# Shaping a nanobody against a DUF86 protein

The target was a bacterial DUF86 domain-containing protein, possibly represented here by just one domain.

Target sequence: MQIPLNHKTITVRLKDLAESINELEVLAKLSEEDLIKDHHNFALASFYLLRSLEDILSIGAHVLSRLFKVTISEKYNDILPELARSGIIPQEFANRNTKLGSYRNRLVHDYLKITPEEMFNILQTHLVDLKLFGQIINDLINNPSKFNLKIE

Starting nanobody: QVQLVESGGGLVQTGGSLRLSCAASGRTSGLFTMGWFRQAPGKEREFVSSINLIFGNTFYANSVKGRFTISRDNAKNTVYLQMNSLKAEDTAVYYCAASEDLRPLGENPDDADYWGQGTQVTVSS

The site lay across two helical stretches, around target Leu14 to Asn22 and Lys131 to Asp139. The binder initially reached it with Phe32 in CDR1, Ile54, Phe55 and Asn57 in CDR2, and Leu102 in CDR3, numbered sequentially rather than by an antibody scheme. All structures and binding effects here were computed, not measured in a laboratory.

Every edit was to the binder, and each variant was compared with its parent, the best design up to that point.

## Variant 1

With Ser29 to Asn, Phe32 to Leu and Asn52 to Pro built in, the target was predicted to find the binder a looser partner. Phe32 had rested against target Lys15, Ala18 and Glu19, while the other two were peripheral. No reliable pose emerged to show which edit mattered, and all were dropped.

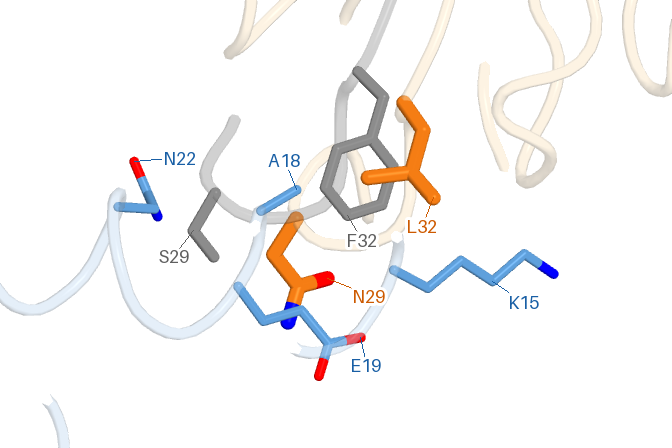
Phe32 to Leu and Ser29 to Asn near Lys15, Ala18, Glu19 and Asn22, with old side chains gray, new ones orange and target residues blue. The close-ups each come from a single predicted structure, whose polar contacts are dashed; some don't hold up in repeat predictions, and the text doesn't count them.

## Variant 2

The predicted effect of Asn52 to Phe, Asn57 to His, Glu100 to Tyr and Pro104 to Tyr was much weaker binding. Asn57 had hydrogen-bonded to target Asn138, Asp139 and the Gln135 backbone. Histidine may not have reproduced that network, but the placement was uncertain and three other rings arrived with it.

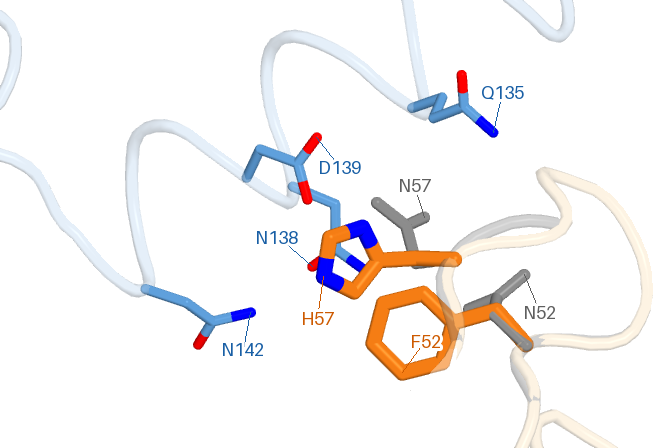
Asn57 to His and Asn52 to Phe, overlaid on the parent's pose near target Gln135, Asn138 and Asp139.

## Variant 3

Carrying Phe32 to Thr, Ile54 to Arg and Gly56 to Tyr, the binder was expected to fall far short of the parent. Ile54 had sat against target Ala18, Ile21 and Asn22, a partly hydrophobic patch plausibly ill suited to arginine. Without a dependable pose, the other edits remained equally suspect.

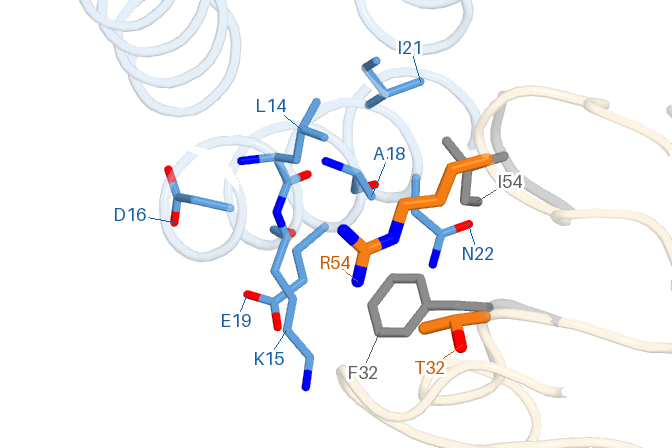
Ile54 to Arg and Phe32 to Thr, overlaid on the parent's pose near target Lys15, Ala18 and Ile21.

## Variant 4

Together, Phe32 to Tyr, Asn52 to Phe and Phe55 to Asn pushed predicted binding sharply downward. Phe55 had bridged the helices, touching target Leu14, Leu17 and Ala18 on one side and Lys131, Gly134 and Gln135 on the other. Small, polar asparagine probably filled that space poorly, though the variant could not be placed with confidence.

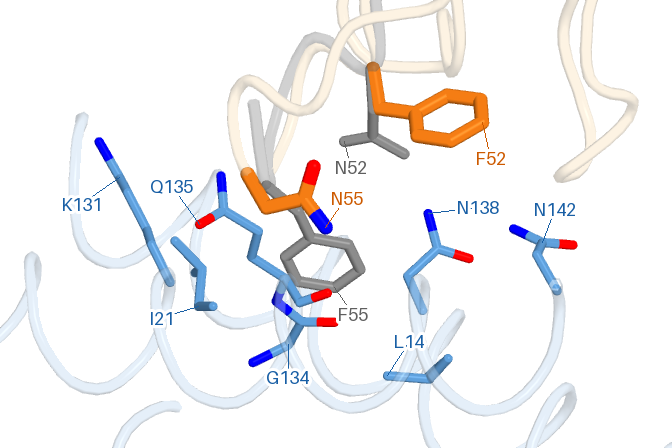
Phe55 to Asn and Asn52 to Phe, overlaid on the parent's pose near target Leu14, Gly134 and Asn138.

## Variant 5

For Ile54 to Phe, Phe55 to Tyr, Arg103 to Ala and Pro109 to Phe, the computed binding outlook was positive. Phe54 kept the isoleucine's contacts and also reached target Lys131. Tyr55 lost Leu17 but added hydrogen bonds to the target backbone at Leu14 and Ala18. Ala103 only grazed target His7, and Phe109 had no steady partner.

Elsewhere, binder Phe59 gained target Asn142, the Glu100 backbone bonded to target Lys15, and binder Arg72 no longer lay near the like-charged Lys131, although Phe32 and Asn57 gave up some packing. No single edit could be credited, and all four passed into the new parent.

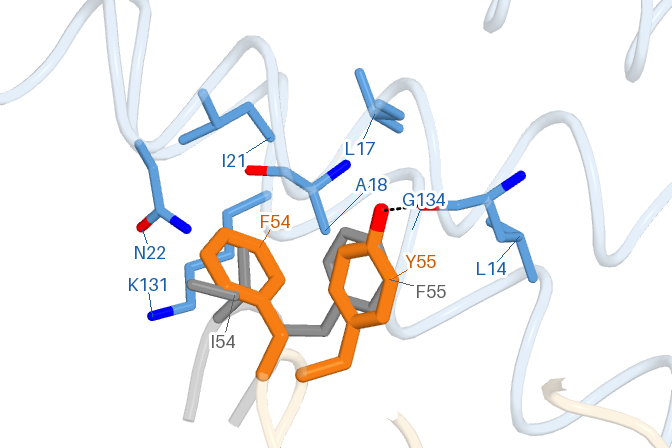
Phe55 to Tyr and Ile54 to Phe among target Leu14, Ala18, Ile21 and Lys131.

## Variant 6

Given Phe54 to Tyr alone, the binder was modelled as a looser partner, and its pose became uncertain. The edit added only a hydroxyl, suggesting that the patch formed by target Ala18, Ile21, Asn22 and Lys131 lacked either room or a bonding partner for it. Phe54 stayed.

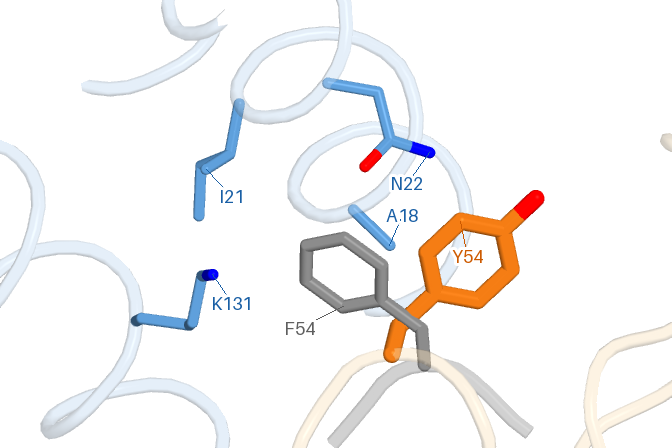
Phe54 to Tyr beside target Ala18, Ile21, Asn22 and Lys131.

## Variant 7

The expected effect of Asn52 to Asp, Asp101 to Tyr and Leu102 to Pro was much stronger binding. Asp52 turned a glancing contact with target Asn138 into a hydrogen bond. Position 101 traded a salt bridge with target Lys8 for packing against Lys15. Leu102 had touched target Thr11, Leu14, Asn138 and Ile141, whereas proline covered Leu14 and Lys15.

Binder Phe109 now reached target His7 and Ile151, and the Phe54 backbone bonded to target Lys131. Proline may have stiffened CDR3 in a useful shape, but the edits were not separated. All three were carried forward.

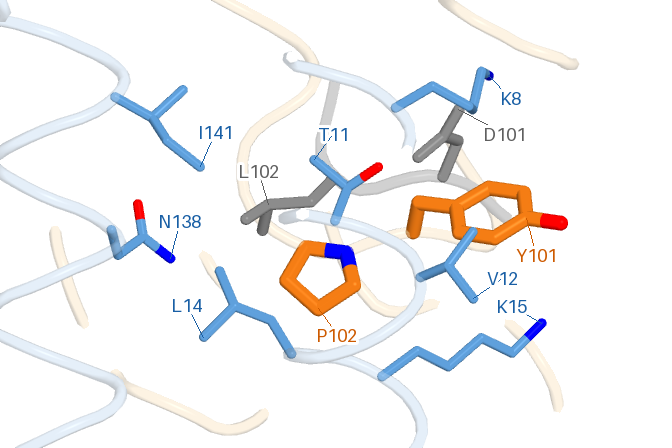
Leu102 to Pro and Asp101 to Tyr near target Lys8, Thr11, Leu14 and Lys15.

## Variant 8

With Asp52 to Glu, the binder was predicted to trail the parent badly, and no trustworthy pose remained. The charge was unchanged, so length was the likely problem: an extra methylene could have carried the carboxylate past target Asn138 or crowded its neighbours.

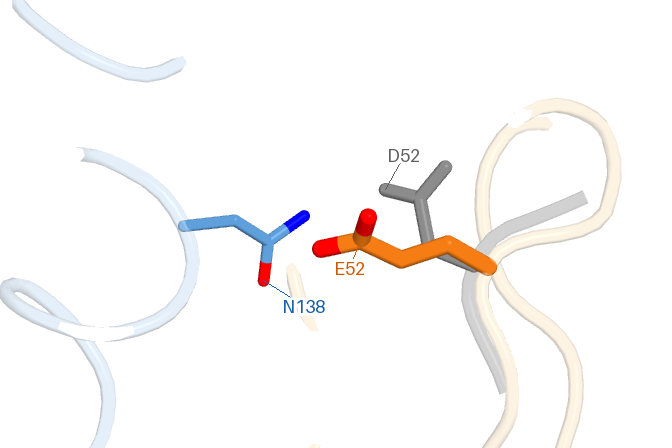
Asp52 to Glu, overlaid on the parent's pose beside target Asn138.

## Variant 9

On its own, Pro104 to Ala pushed computed binding strongly upward. Proline had made no steady contact and alanine merely brushed target His7, so the contacts did not explain the gain. Removing proline's backbone constraint perhaps let CDR3 settle better. This variant became the parent.

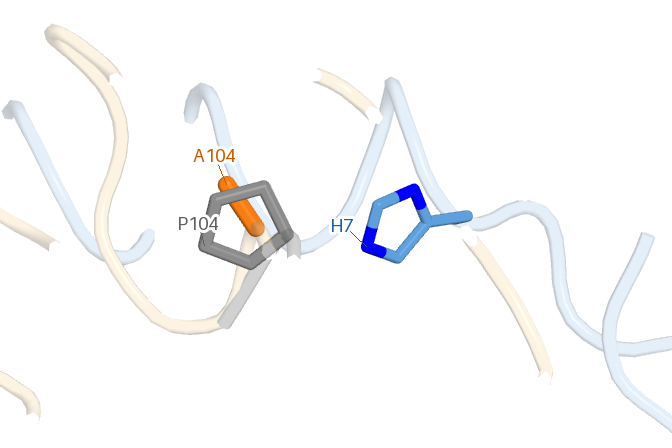
Pro104 to Ala near target His7.

## Variant 10

For Phe32 to His, Tyr55 to Phe, Pro102 to Tyr and Phe109 to Leu, the predicted outlook was strongly negative. His32 lost target Ala18, Phe55 lacked the hydroxyl's hydrogen bonds, and Leu109 let go of target His7, Ile141 and Ile151. Tyr102 added target Thr11, but the pose shifted and binder Phe59 left Asn138 and Asp139. The larger ring at 102 might have displaced the binder, though this was not isolated.

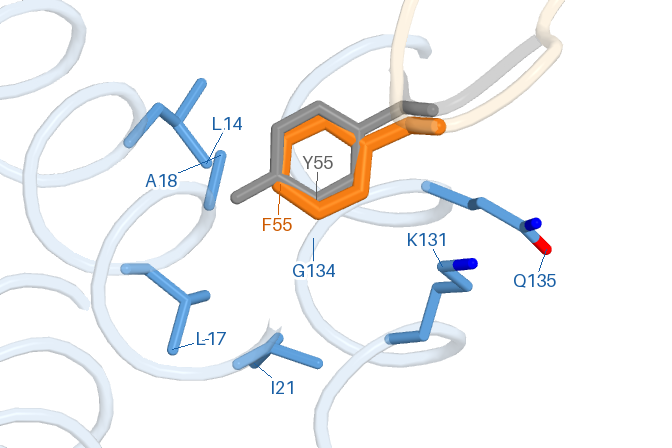
Tyr55 to Phe among target Leu14, Leu17, Ala18 and Gln135.

## Variant 11

With only Tyr55 to Phe, the target was predicted to find an essentially unchanged partner. The hydrogen bonds to the target's Leu14 and Ala18 backbone vanished, while the ring's packing and the backbone bond to Gln135 survived. The ring therefore seemed to matter more than its hydroxyl. The parent kept Tyr55.

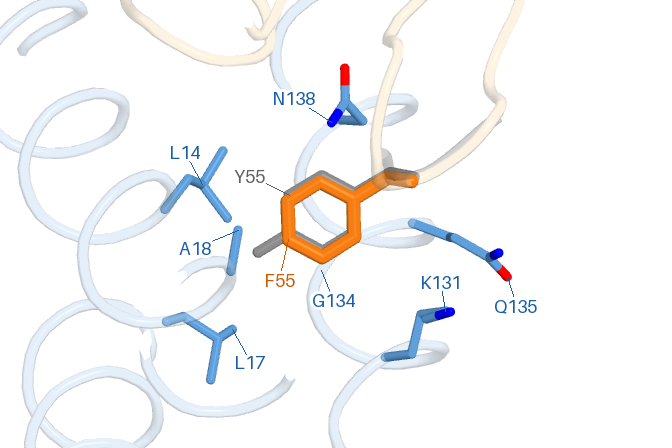
Tyr55 to Phe between target Leu14, Ala18, Lys131 and Gly134.

## Variant 12

The modelled effect of Phe32 to Val, Asn57 to Phe, Tyr101 to Leu and Asp111 to Ile was far weaker binding. Phenylalanine could not supply Asn57's side-chain hydrogen bonds to the target's Gln135 backbone and Asp139, and leucine removed the ring lying across target Thr11, Val12 and Lys15. Either could have contributed, but no convincing pose was available to check.

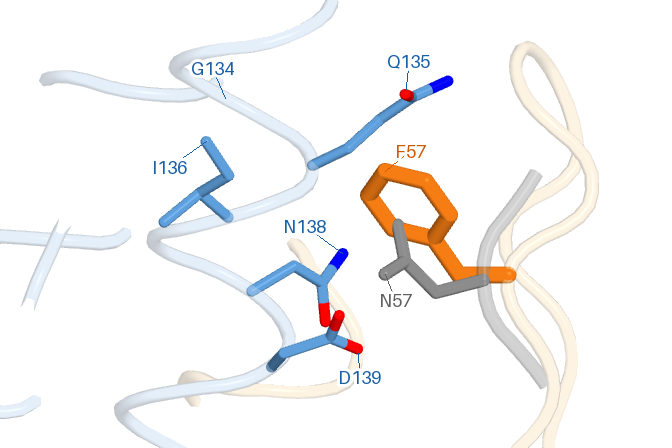
Asn57 to Phe, overlaid on the parent's pose near target Gln135, Asn138 and Asp139.

## Variant 13

Bearing Asp52 to Asn, Glu100 to Arg, Ala103 to Ser and Phe109 to Ser, the binder was expected to lag far behind the parent. Its placement was unresolved. Arginine brought positive charge to a position bonded to target Lys15, and both serines put hydroxyls where nonpolar side chains had met target Ile141, so several explanations were plausible.

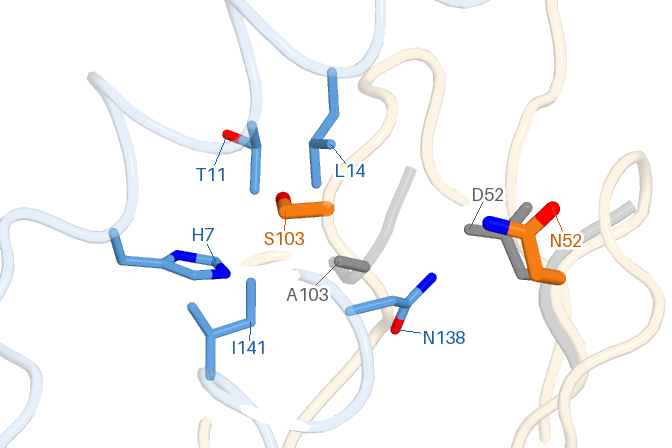
Ala103 to Ser and Asp52 to Asn, overlaid on the parent's pose near target His7, Asn138 and Ile141.

## Variant 14

Collectively, Phe54 to Gln, Phe59 to Asn, Tyr101 to Ala and Ala103 to Thr drove predicted binding steeply down. Gln54 hydrogen-bonded to target Asn22 but lost Ile21 and Lys131. Asn59 gave up the ring's packing on target Asn138, Asp139 and Asn142, Ala101 had no steady contact, and Thr103 lost the backbone bond to His7. The new polar contact apparently could not repay so much lost packing.

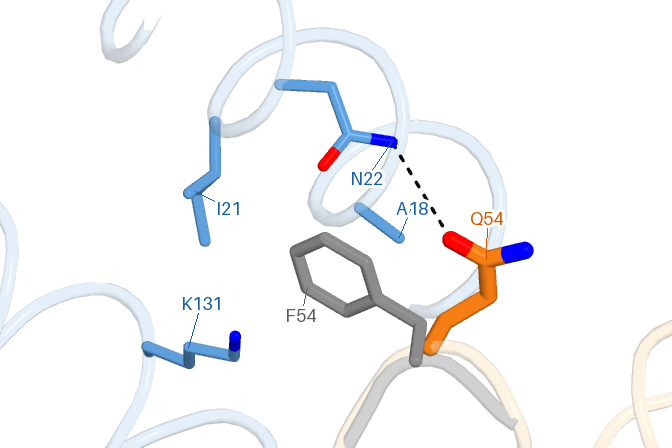
Phe54 to Gln beside target Ala18, Ile21, Asn22 and Lys131.

## Variant 15

For Tyr55 to Phe, Ala103 to Tyr, Phe109 to Pro and Asp111 to Asn, the computed outlook was strongly negative. Tyr103 touched more of the target, including Thr11 and Asn142, but Pro109 and Asn111 made no steady contact, and binder Phe54 lost its packing on Asn22 and its bond to Lys131. Since Phe55 alone had been neutral, suspicion fell on the CDR3 edits.

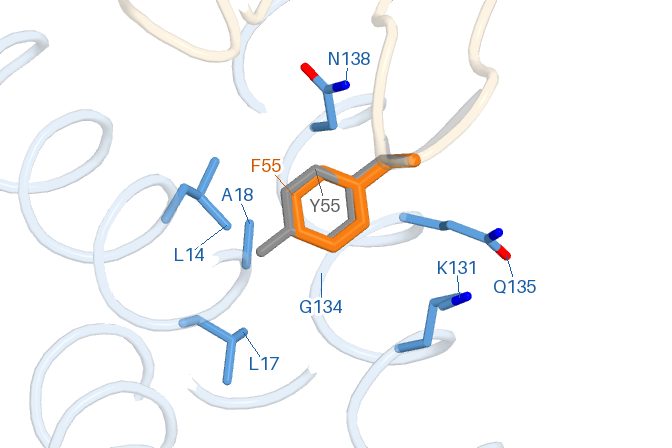
Tyr55 to Phe near target Leu14, Ala18, Gly134 and Gln135.

## Variant 16

Given just Phe32 to Leu, the binder was modelled as about as tight a partner as before. Leucine stayed against target Lys15 and lost Ala18, suggesting that this parent did not need a ring there. With no gain, Phe32 was retained.

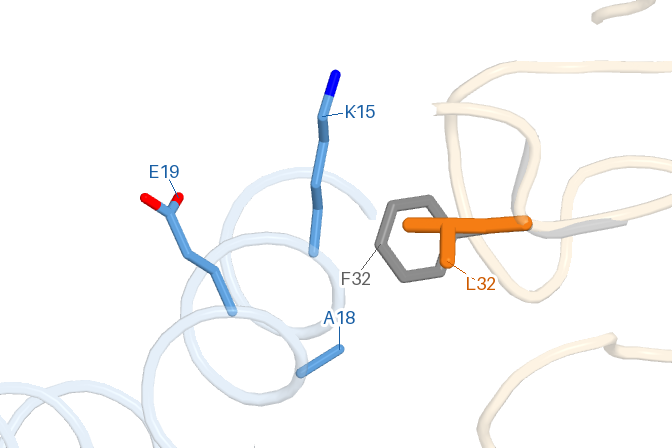
Phe32 to Leu near target Lys15, Ala18 and Glu19.

## Variant 17

The predicted effect of Phe32 to Leu, Phe54 to Leu, Glu100 to Asp and Ala104 to Ser was much weaker binding. Leu32, Asp100 and Ser104 preserved their predecessors' contacts. Leu54 lost target Ile21, Asn22 and the backbone bond to Lys131, making it the most visible suspect, although effects on CDR3 shape could not be excluded.

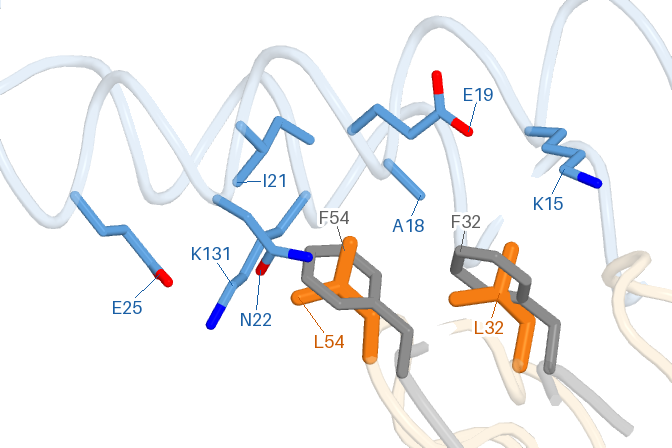
Phe54 to Leu and Phe32 to Leu near target Lys15, Ala18, Ile21 and Lys131.

## Variant 18

With Phe109 to Arg, the binder was expected to track the parent closely. Arginine lost target Ile141 and Ile151 but stayed against His7 and hydrogen-bonded to it, while binder Tyr101 and Phe59 shed some packing. Either the new bond compensated or the lost contacts counted for little. The edit was not kept.

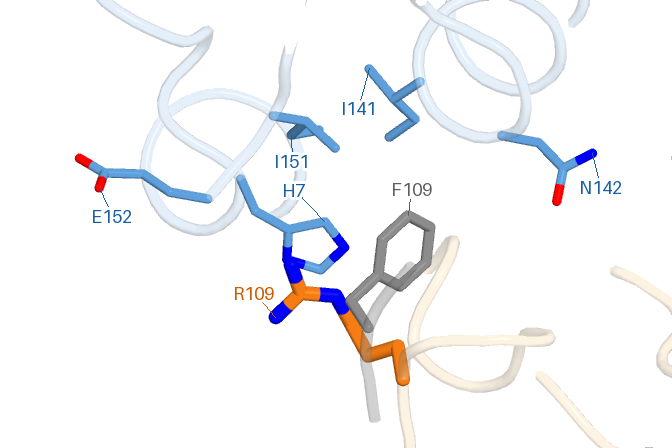
Phe109 to Arg near target His7, Ile141 and Ile151.

## The final design

The best design was variant 9, with a confidently modelled interface and far better predicted binding than the start. It carried Asp52, Phe54, Tyr55, Tyr101, Pro102, Ala103, Ala104 and Phe109.

Final sequence: QVQLVESGGGLVQTGGSLRLSCAASGRTSGLFTMGWFRQAPGKEREFVSSIDLFYGNTFYANSVKGRFTISRDNAKNTVYLQMNSLKAEDTAVYYCAASEYPAALGENFDDADYWGQGTQVTVSS

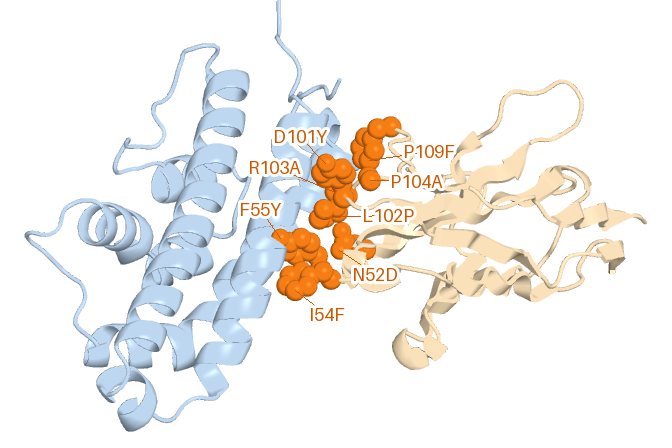
The whole final complex, with the target pale blue, the binder pale orange and side chains that differ from the start as orange spheres.

## What this target wants

The predictions favored a CDR2 that spanned both helices with aromatic rings: phenylalanine at binder position 54 against target Ala18, Ile21 and Lys131, and either tyrosine or phenylalanine at 55 between target Leu14 and Gly134. Beside them, short polar Asp52 and Asn57 hydrogen-bonded around target Asn138 and Asp139, with Phe59 packed alongside.

In CDR3, they favored Tyr101 and Pro102 over the target's Thr11 to Lys15 stretch and small Ala103 near His7 and Ile141, though these were only tested in groups. Alanine in place of proline at 104 was the clearest individual gain. Positions 32 and 109 were more forgiving, accepting leucine and arginine respectively.

The clearest things to avoid were a hydroxyl on the ring at 54 and a longer acid at 52. Variants that replaced Asn57 or stripped rings from 54, 55 or 101 also fared poorly in the predictions, but always in company with other edits.